# Substitutions in a minibinder designed against TsaE

The target is the tRNA threonylcarbamoyladenosine biosynthesis protein TsaE from Ezakiella.

Target sequence: MKFELKSLDDTTSIAKKIAEILESGDVVFLEGDLGTGKTTFVNEIAKIYGTLAKSPTFSLVNLYDGEKRISHIDLYRLETIDEAYNIGIEEILDDDTIKFIEWPEILGDEPFDLKLTFKYEDGKRVLYLEGDALKRGDF

Starting binder sequence: GAEDYIREIRRHREFARREGMPEAAKRLADRTVARIRRGEGSAETLFLMFLSTFRRYLKRWLKERAR

A model of the two together, with the target as the first chain:
């Protein structure tokens, strides 16, 4: 499923739809190069849930409380799945927060409920959605 | 030994096949066996990671069946 992100309004509209379908415990993977809008998108979702998301610039994990509980995990600086296990990723994956995981590739075969892929195609920012969570709403 | 871990992973794979779990759960098992046979790290560590991930596949599958 593909969406063109021409403006902030497009991003906010899709963020609202995603916020409506996510459930406690869901795992959301965010893929895409630096600067494609992954962290900004998490901030939009957190705002809709009535909480402030912080960029995980030093820390790998940031927790947010509000209408929904969020874990925001940035694995960019990790090189191996062993490092992810050392920071307690297994316990986080099992908790009741909605997990937003940037740079999830080192997790290998780990299941997800929704995957967002941010790309530039022909100079335009596009967002690809996949995952069983999409069945919970109209996309 | 490594063969004991491989046997247990294959039991989980057969369970996934028999119960009609998503194909990804079977692929997880096959990839884990391949990594153990290639000597990628500790067989015990790979097995424990497999069990952890497989349980999350099972949890999701049970949730979807209950809908």
């Amino acid at each position: 499923m593909k969406f063109e992100l021409k403006s902030l309004d497009d991003t906010t509209s899709i963020a609202k739809k995603i916020a409506e379908i996510l459930e406690s415990g869901d795992v959301v993977f965010l893929e895409g190069d630096l600067g494609t809008g992954k962290t900004t998108f998490v901030n939009e979702i957190a705002k809709i849930y009535g909480t402030l998301a912080k960029s995980p610039t030093f820390s790998l994990v940031n927790l947010y409380d509000g209408e929904k509980r969020i874990s925001h995990i940035d694995l960019y600086r990790l090189e191996t799945i062993d490092e992810a296990y050392n920071i307690g990723i297994e316990e986080i994956l099992d908790d009741d927060t909605i997990k937003f995981i940037e740079w999830p590739e080192i997790l290998g075969d780990e299941p997800f409920d929704l995957k967002l892929t941010f790309k530039y195609e022909d100079g335009k920012r596009v967002l690809y959605l996949e995952g069983d969570a999409l069945k919970r709403g109209d996309f | 030994g490594a063969e004991d871990y491989i046997r247990e992973i294959r039991r989980h794979r057969e369970f996934a096949r028999r119960e009609g779990m998503p194909e990804a759960a079977k692929r997880l098992a096959d990839r884990t066996v391949a990594r153990i046979r290639r000597g990628e790290g500790s067989a015990e560590t790979l097995f424990l990671m497999f069990l952890s991930t497989f349980r999350r596949y099972l949890k999701r599958w049970l949730k979807e069946r209950a809908r």

Every structure and outcome here reflects how a prediction model sees the interface, and none comes from a laboratory measurement.

Trial 1. Met49, on the binder's third helix, rests against the target's Ile81 and Tyr85, and M49D replaces it with aspartate. The substitution is predicted to diminish binding sharply relative to the starting design. The model can no longer place the binder with confidence, so there are no new contacts to inspect. The likely problem is that a short, charged side chain cannot cover these hydrophobic residues and must shed water to sit beside them. Met49 stays.

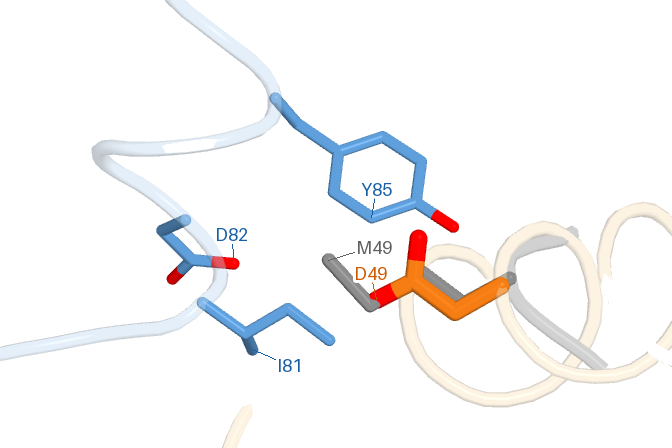
M49D overlaid on the earlier design's pose, with the old side chain in gray, the new one in orange and the target's Ile81, Asp82 and Tyr85 in blue. Here and below, any dashes link polar atoms that lie close in one sampled model; the text goes by what most predictions agree on, which may be fewer bonds.

Trial 2. R56K puts lysine in place of the binder's Arg56, which lies against the target's Leu93 and forms salt bridges with Asp94 and Glu110. Computed binding goes down steeply, and no reliable pose emerges. Since the positive charge is preserved, the position probably depends on the shape of arginine. Its broad guanidinium group can engage several carboxylates together, which is harder for the compact amine of lysine. The arginine is kept.

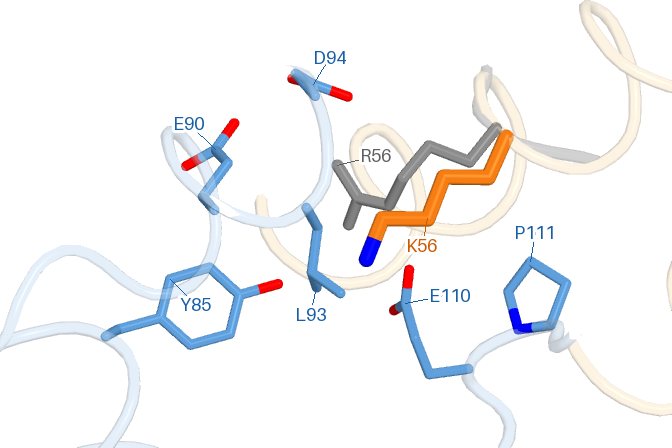
R56K laid onto the earlier pose, among target residues including Glu90, Leu93, Asp94 and Glu110.

Trial 3. The binder's Tyr57 hydrogen-bonds to the backbone of the target's Asp109 and leans on Pro111. With Y57H, the design ranks about the same. Histidine reproduces both interactions, which suggests that either aromatic ring, with its hydrogen-bond donor, can do this job. With nothing gained, the starting sequence remains the best design so far.

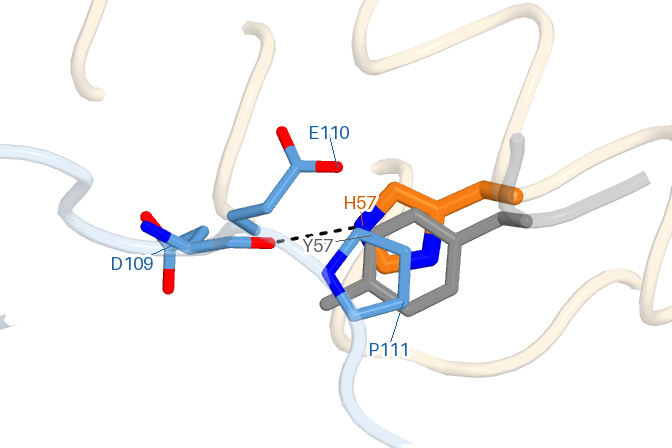
Y57H beside the target's Asp109, Glu110 and Pro111.

Trial 4. K63D reverses the charge of Lys63, which sits late in the binder's third helix and has no persistent contact with the target. By the model, the variant is far less likely to bind, and its placement becomes uncertain. No lost contact accounts for this. The target's Glu23 and Asp26 are nearby, however, so an aspartate may meet repulsion where lysine feels a loose attraction. The substitution is dropped.

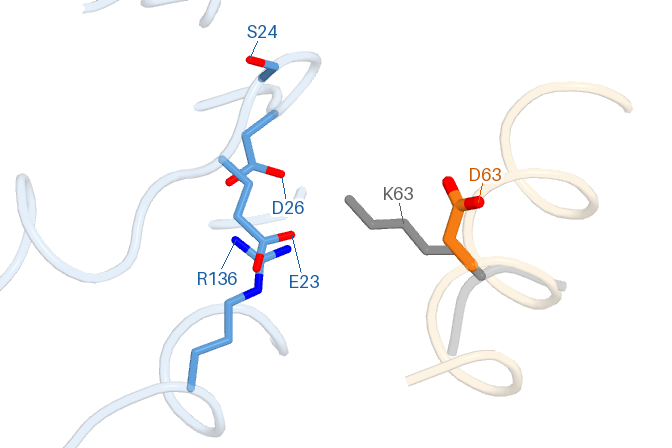
K63D superimposed on the earlier pose, with the target's Glu23, Ser24, Asp26 and Arg136.

Trial 5. One turn back along the same helix, the binder's Lys59 also lacks a steady partner, and K59R makes it arginine. Predicted binding is essentially unchanged. The arginine forms no lasting contact either, although the target's Asp94 is in the neighborhood. Exchanging one unengaged positive side chain for another apparently matters little, and Lys59 remains.

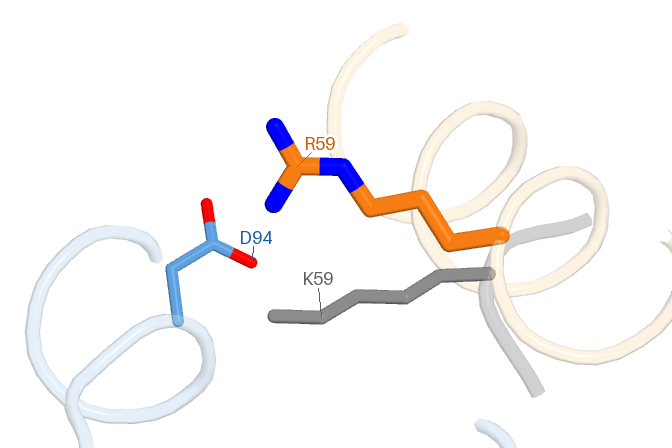
K59R shown with the target's Asp94.

Trial 6. Arg55 of the binder forms a salt bridge with the target's Asp94, and R55D turns it into aspartate. This is computed to be strongly unfavorable, leaving the model without a dependable arrangement of the two chains. The simplest reading is that an attractive pair has become a repulsive one, on a stretch of target helix that also carries Glu90. Arg55 is retained.

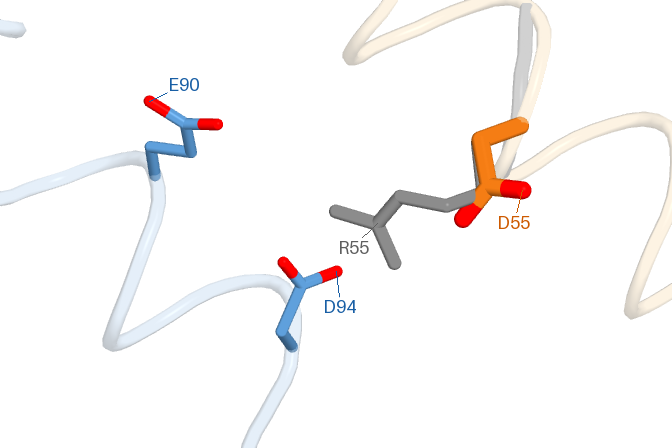
R55D placed on the earlier pose, next to the target's Glu90 and Asp94.

Trial 7. T53S removes a methyl group from the binder's Thr53, a third-helix residue that both presses against the target's Glu110 and hydrogen-bonds to it. The variant ranks higher and becomes the best design so far. Ser53 keeps the hydrogen bond and gives up the packing. The hydroxyl therefore seems to be the useful part, while the methyl may crowd a glutamate that also pairs with the binder's Arg56.

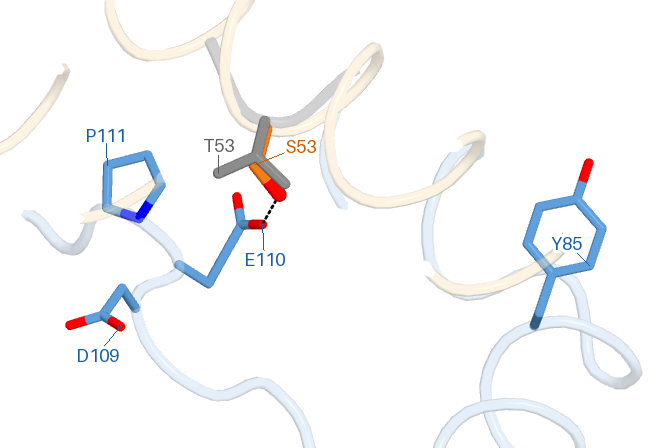
T53S with the target's Tyr85, Asp109, Glu110 and Pro111.

Trial 8. In the design that now carries Ser53, R60H replaces the binder's Arg60, which lies along the target's Pro111 and makes a salt bridge with Asp113. The model finds binding much less likely and offers no trustworthy pose. Histidine is shorter than arginine and mostly uncharged at neutral pH, so it probably cannot maintain the ion pair with this target loop. It is not carried forward.

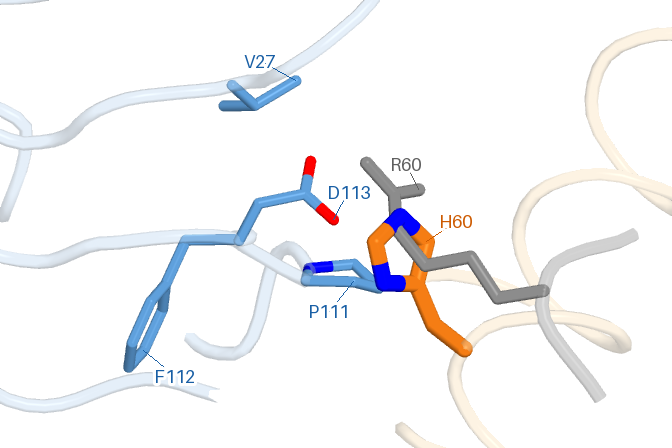
R60H near the target's Val27, Pro111, Phe112 and Asp113.

Trial 9. R60Y puts tyrosine at the same binder position, again replacing the arginine that engages the target's Pro111 and Asp113. The design ranks lower than the best design so far, though the fall is smaller than with histidine. The binder adopts a different pose, in which Tyr60 lies across the target's Pro111, Phe112 and Asp113 and hydrogen-bonds to Asp113. The larger ring and its hydroxyl plausibly make up for only part of the missing salt bridge. Arg60 stays.

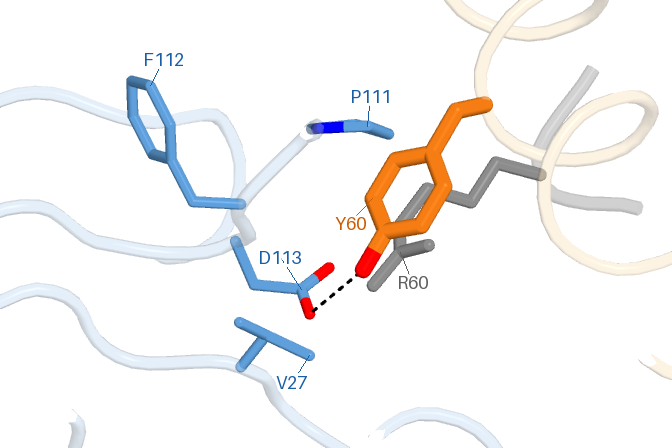
R60Y with the target's Val27 and loop residues Pro111, Phe112 and Asp113.

Trial 10. Near the binder's C-terminus, Arg65 makes no regular contact with the target, and R65L changes it to leucine. The substitution is predicted to boost binding. Leu65 has no steady partner on the target either, so the contacts do not explain the gain. An indirect effect is possible, such as easing repulsion at the end of a helix crowded with positive charges. R65L joins T53S in the best design so far.

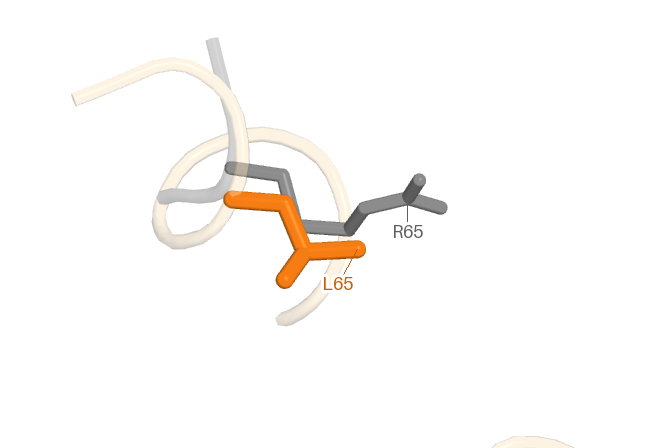
R65L on the binder, with no target residue close enough to be drawn.

Trial 11. Gly41, in the binder loop leading into the third helix, only grazes the target's Ile81 and Asp82. G41T gives it a branched side chain, and computed binding goes down by a wide margin. Thr41 sits against the target's Asp82 and hydrogen-bonds to it, but the binder's Ser42 loses its own bond to Asp82, and the binder's Arg35 loses its bond to the backbone of the target's Ile106. Glycine may permit a loop shape that threonine cannot adopt, so that the new contact comes at the expense of existing ones. Gly41 is kept.

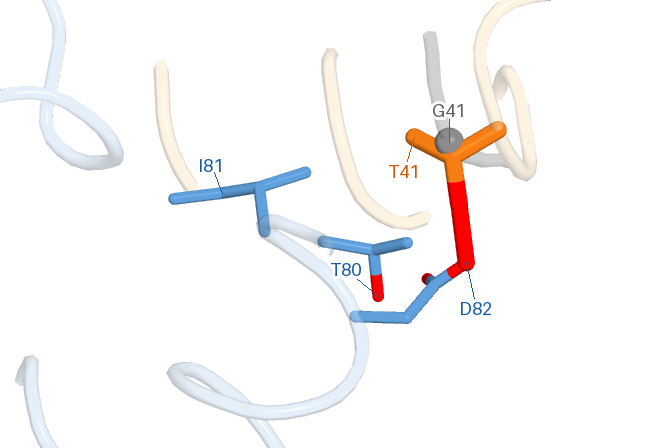
G41T alongside the target's Thr80, Ile81 and Asp82.

Trial 12. R60H comes up again, now in the design containing Leu65, where the binder's Arg60 still meets the target's Pro111 and Asp113. It ranks far lower, and once more the model cannot settle on a pose. Seeing the same result in both backgrounds strengthens the inference that this position needs the reach and charge of arginine, which remains in place.

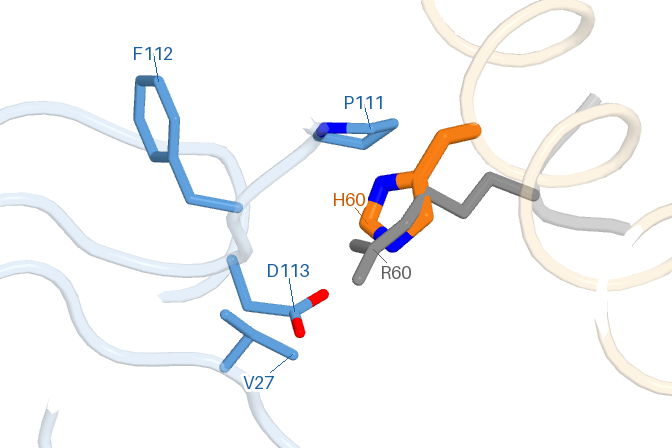
R60H in the Leu65 background, with the target's Val27, Pro111, Phe112 and Asp113.

Trial 13. L48R introduces arginine at Leu48, where the binder's third helix touches the target's Tyr85. The change is computed to be unfavorable. Arg48 still lies against Tyr85 and adds a hydrogen bond to it, while the binder's Ser52 comes into contact with the target's Glu90. These added contacts do not explain the decline. Perhaps leucine is simply a better cover for the tyrosine, with no charge to draw out of water. The design keeps Leu48.

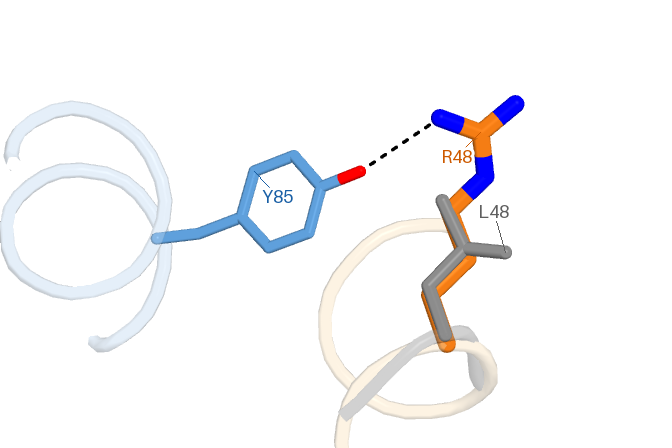
L48R and the target's Tyr85.

Trial 14. On the binder's second helix, Arg31 rests against the target's Asp109 and forms a salt bridge with it. R31N substitutes the shorter, neutral asparagine, and computed binding goes up. Asn31 stays in contact with Asp109 and hydrogen-bonds to it, and elsewhere the binder's Ser52 now touches the target's Glu90. A compact side chain may fit this gap better, and the charge may be dispensable because the binder's Arg27 can also pair with Asp109. R31N is carried forward with T53S and R65L.

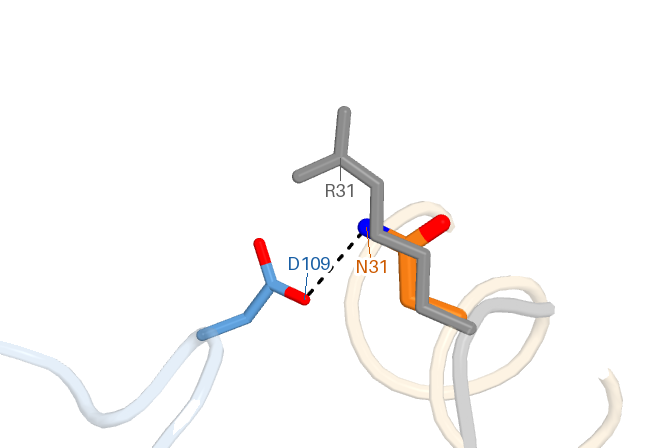
R31N next to the target's Asp109.

Trial 15. E44L replaces Glu44, which lies early in the binder's third helix without any consistent target contact. The ranking hardly moves. Leu44 is no more engaged than the glutamate, so the position is probably too far from the target for its charge or hydrophobicity to count. The best design so far retains Glu44.

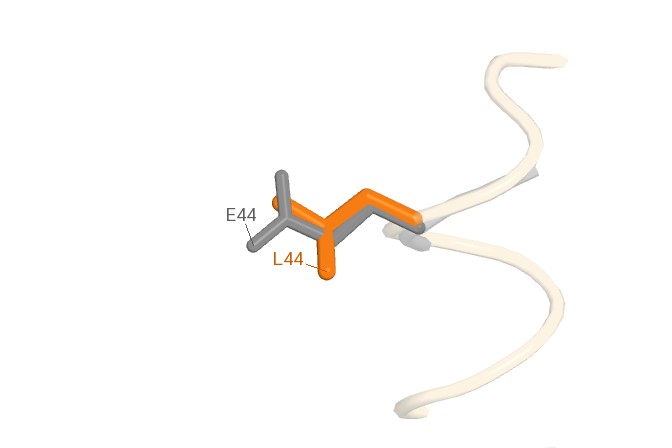
E44L on the binder, where no target residue lies near enough to appear.

Trial 16. S52G removes the side chain of the binder's Ser52, which at this stage sits against the target's Glu90. By the model, the variant is more likely to bind. Gly52 only brushes Glu90, but that glutamate now contacts the binder's Met49 and forms a salt bridge with the binder's Arg56. Meanwhile, the binder's Arg27 loses its salt bridge to the target's Asp109. Glycine usually costs some helix stability, yet here it seems to clear room for Glu90 to reach better partners. S52G enters the best design so far.

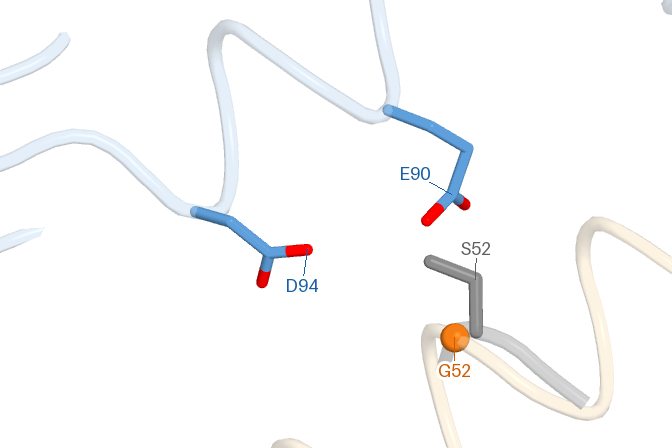
S52G with the target's Glu90 and Asp94.

Trial 17. Arg35, on the binder's second helix, hydrogen-bonds to the backbone of the target's Ile106, and R35E reverses its charge. The substitution is predicted to diminish binding. Glu35 finds no stable partner, and the binder's Ser42 loses its hydrogen bond to the target's Asp82, although the binder's Arg27 regains its salt bridge with the target's Asp109. The likely cause is that glutamate cannot donate a hydrogen bond to a backbone carbonyl and brings negative charge toward an acidic surface. Arg35 stays.

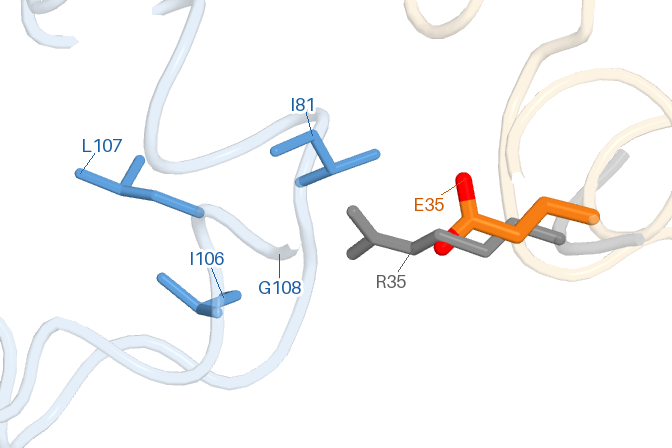
R35E near the target's Ile81, Ile106, Leu107 and Gly108.

The best design overall is the one from trial 16, combining R31N, S52G, T53S and R65L. It ranks far higher than the starting design, and the model is confident of its interface.

Final binder sequence: GAEDYIREIRRHREFARREGMPEAAKRLADNTVARIRRGEGSAETLFLMFLGSFRRYLKRWLKELAR

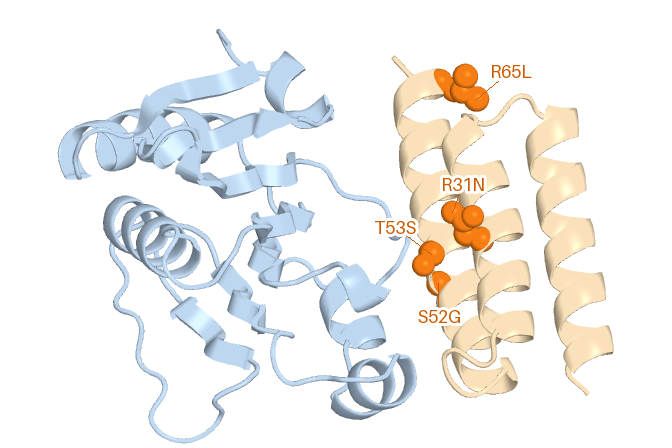
The whole final complex, with the target in pale blue, the binder in pale orange and the side chains that differ from the start as orange spheres.

Against this largely acidic face of TsaE, the predictions favor a helix that presents arginines at binder positions 55, 56 and 60. Arg55 pairs with the target's Asp94, Arg56 with its Glu90, Asp94 and Glu110, and Arg60 with its Asp113. Positive residues also suit the flanks, where the binder's Arg35 reaches the backbone of the target's Ile106 and, in the final design, Lys63 pairs with the target's Glu23. The hydrophobic patch around the target's Ile81, Tyr85 and Ile89 is best met by nonpolar side chains, with Met49 and Leu48 preferred over the charged replacements tried. The binder's Thr45 and Leu46 also lie on this patch, though neither is varied here.

Elsewhere the model favors small residues that make a hydrogen bond or leave space: Ser53 facing the target's Glu110, Asn31 facing its Asp109, and Gly52 facing its Glu90. Binder position 57 accepts tyrosine or histidine, positions 44 and 59 are indifferent to the substitutions tried, and Leu65 is favored without an evident contact. The predictions argue against acidic residues at binder positions 35, 49, 55 and 63, arginine at 48, lysine at 56, and histidine or tyrosine at 60. They also favor leaving glycine at 41, where threonine gains a contact of its own but costs the binder hydrogen bonds elsewhere.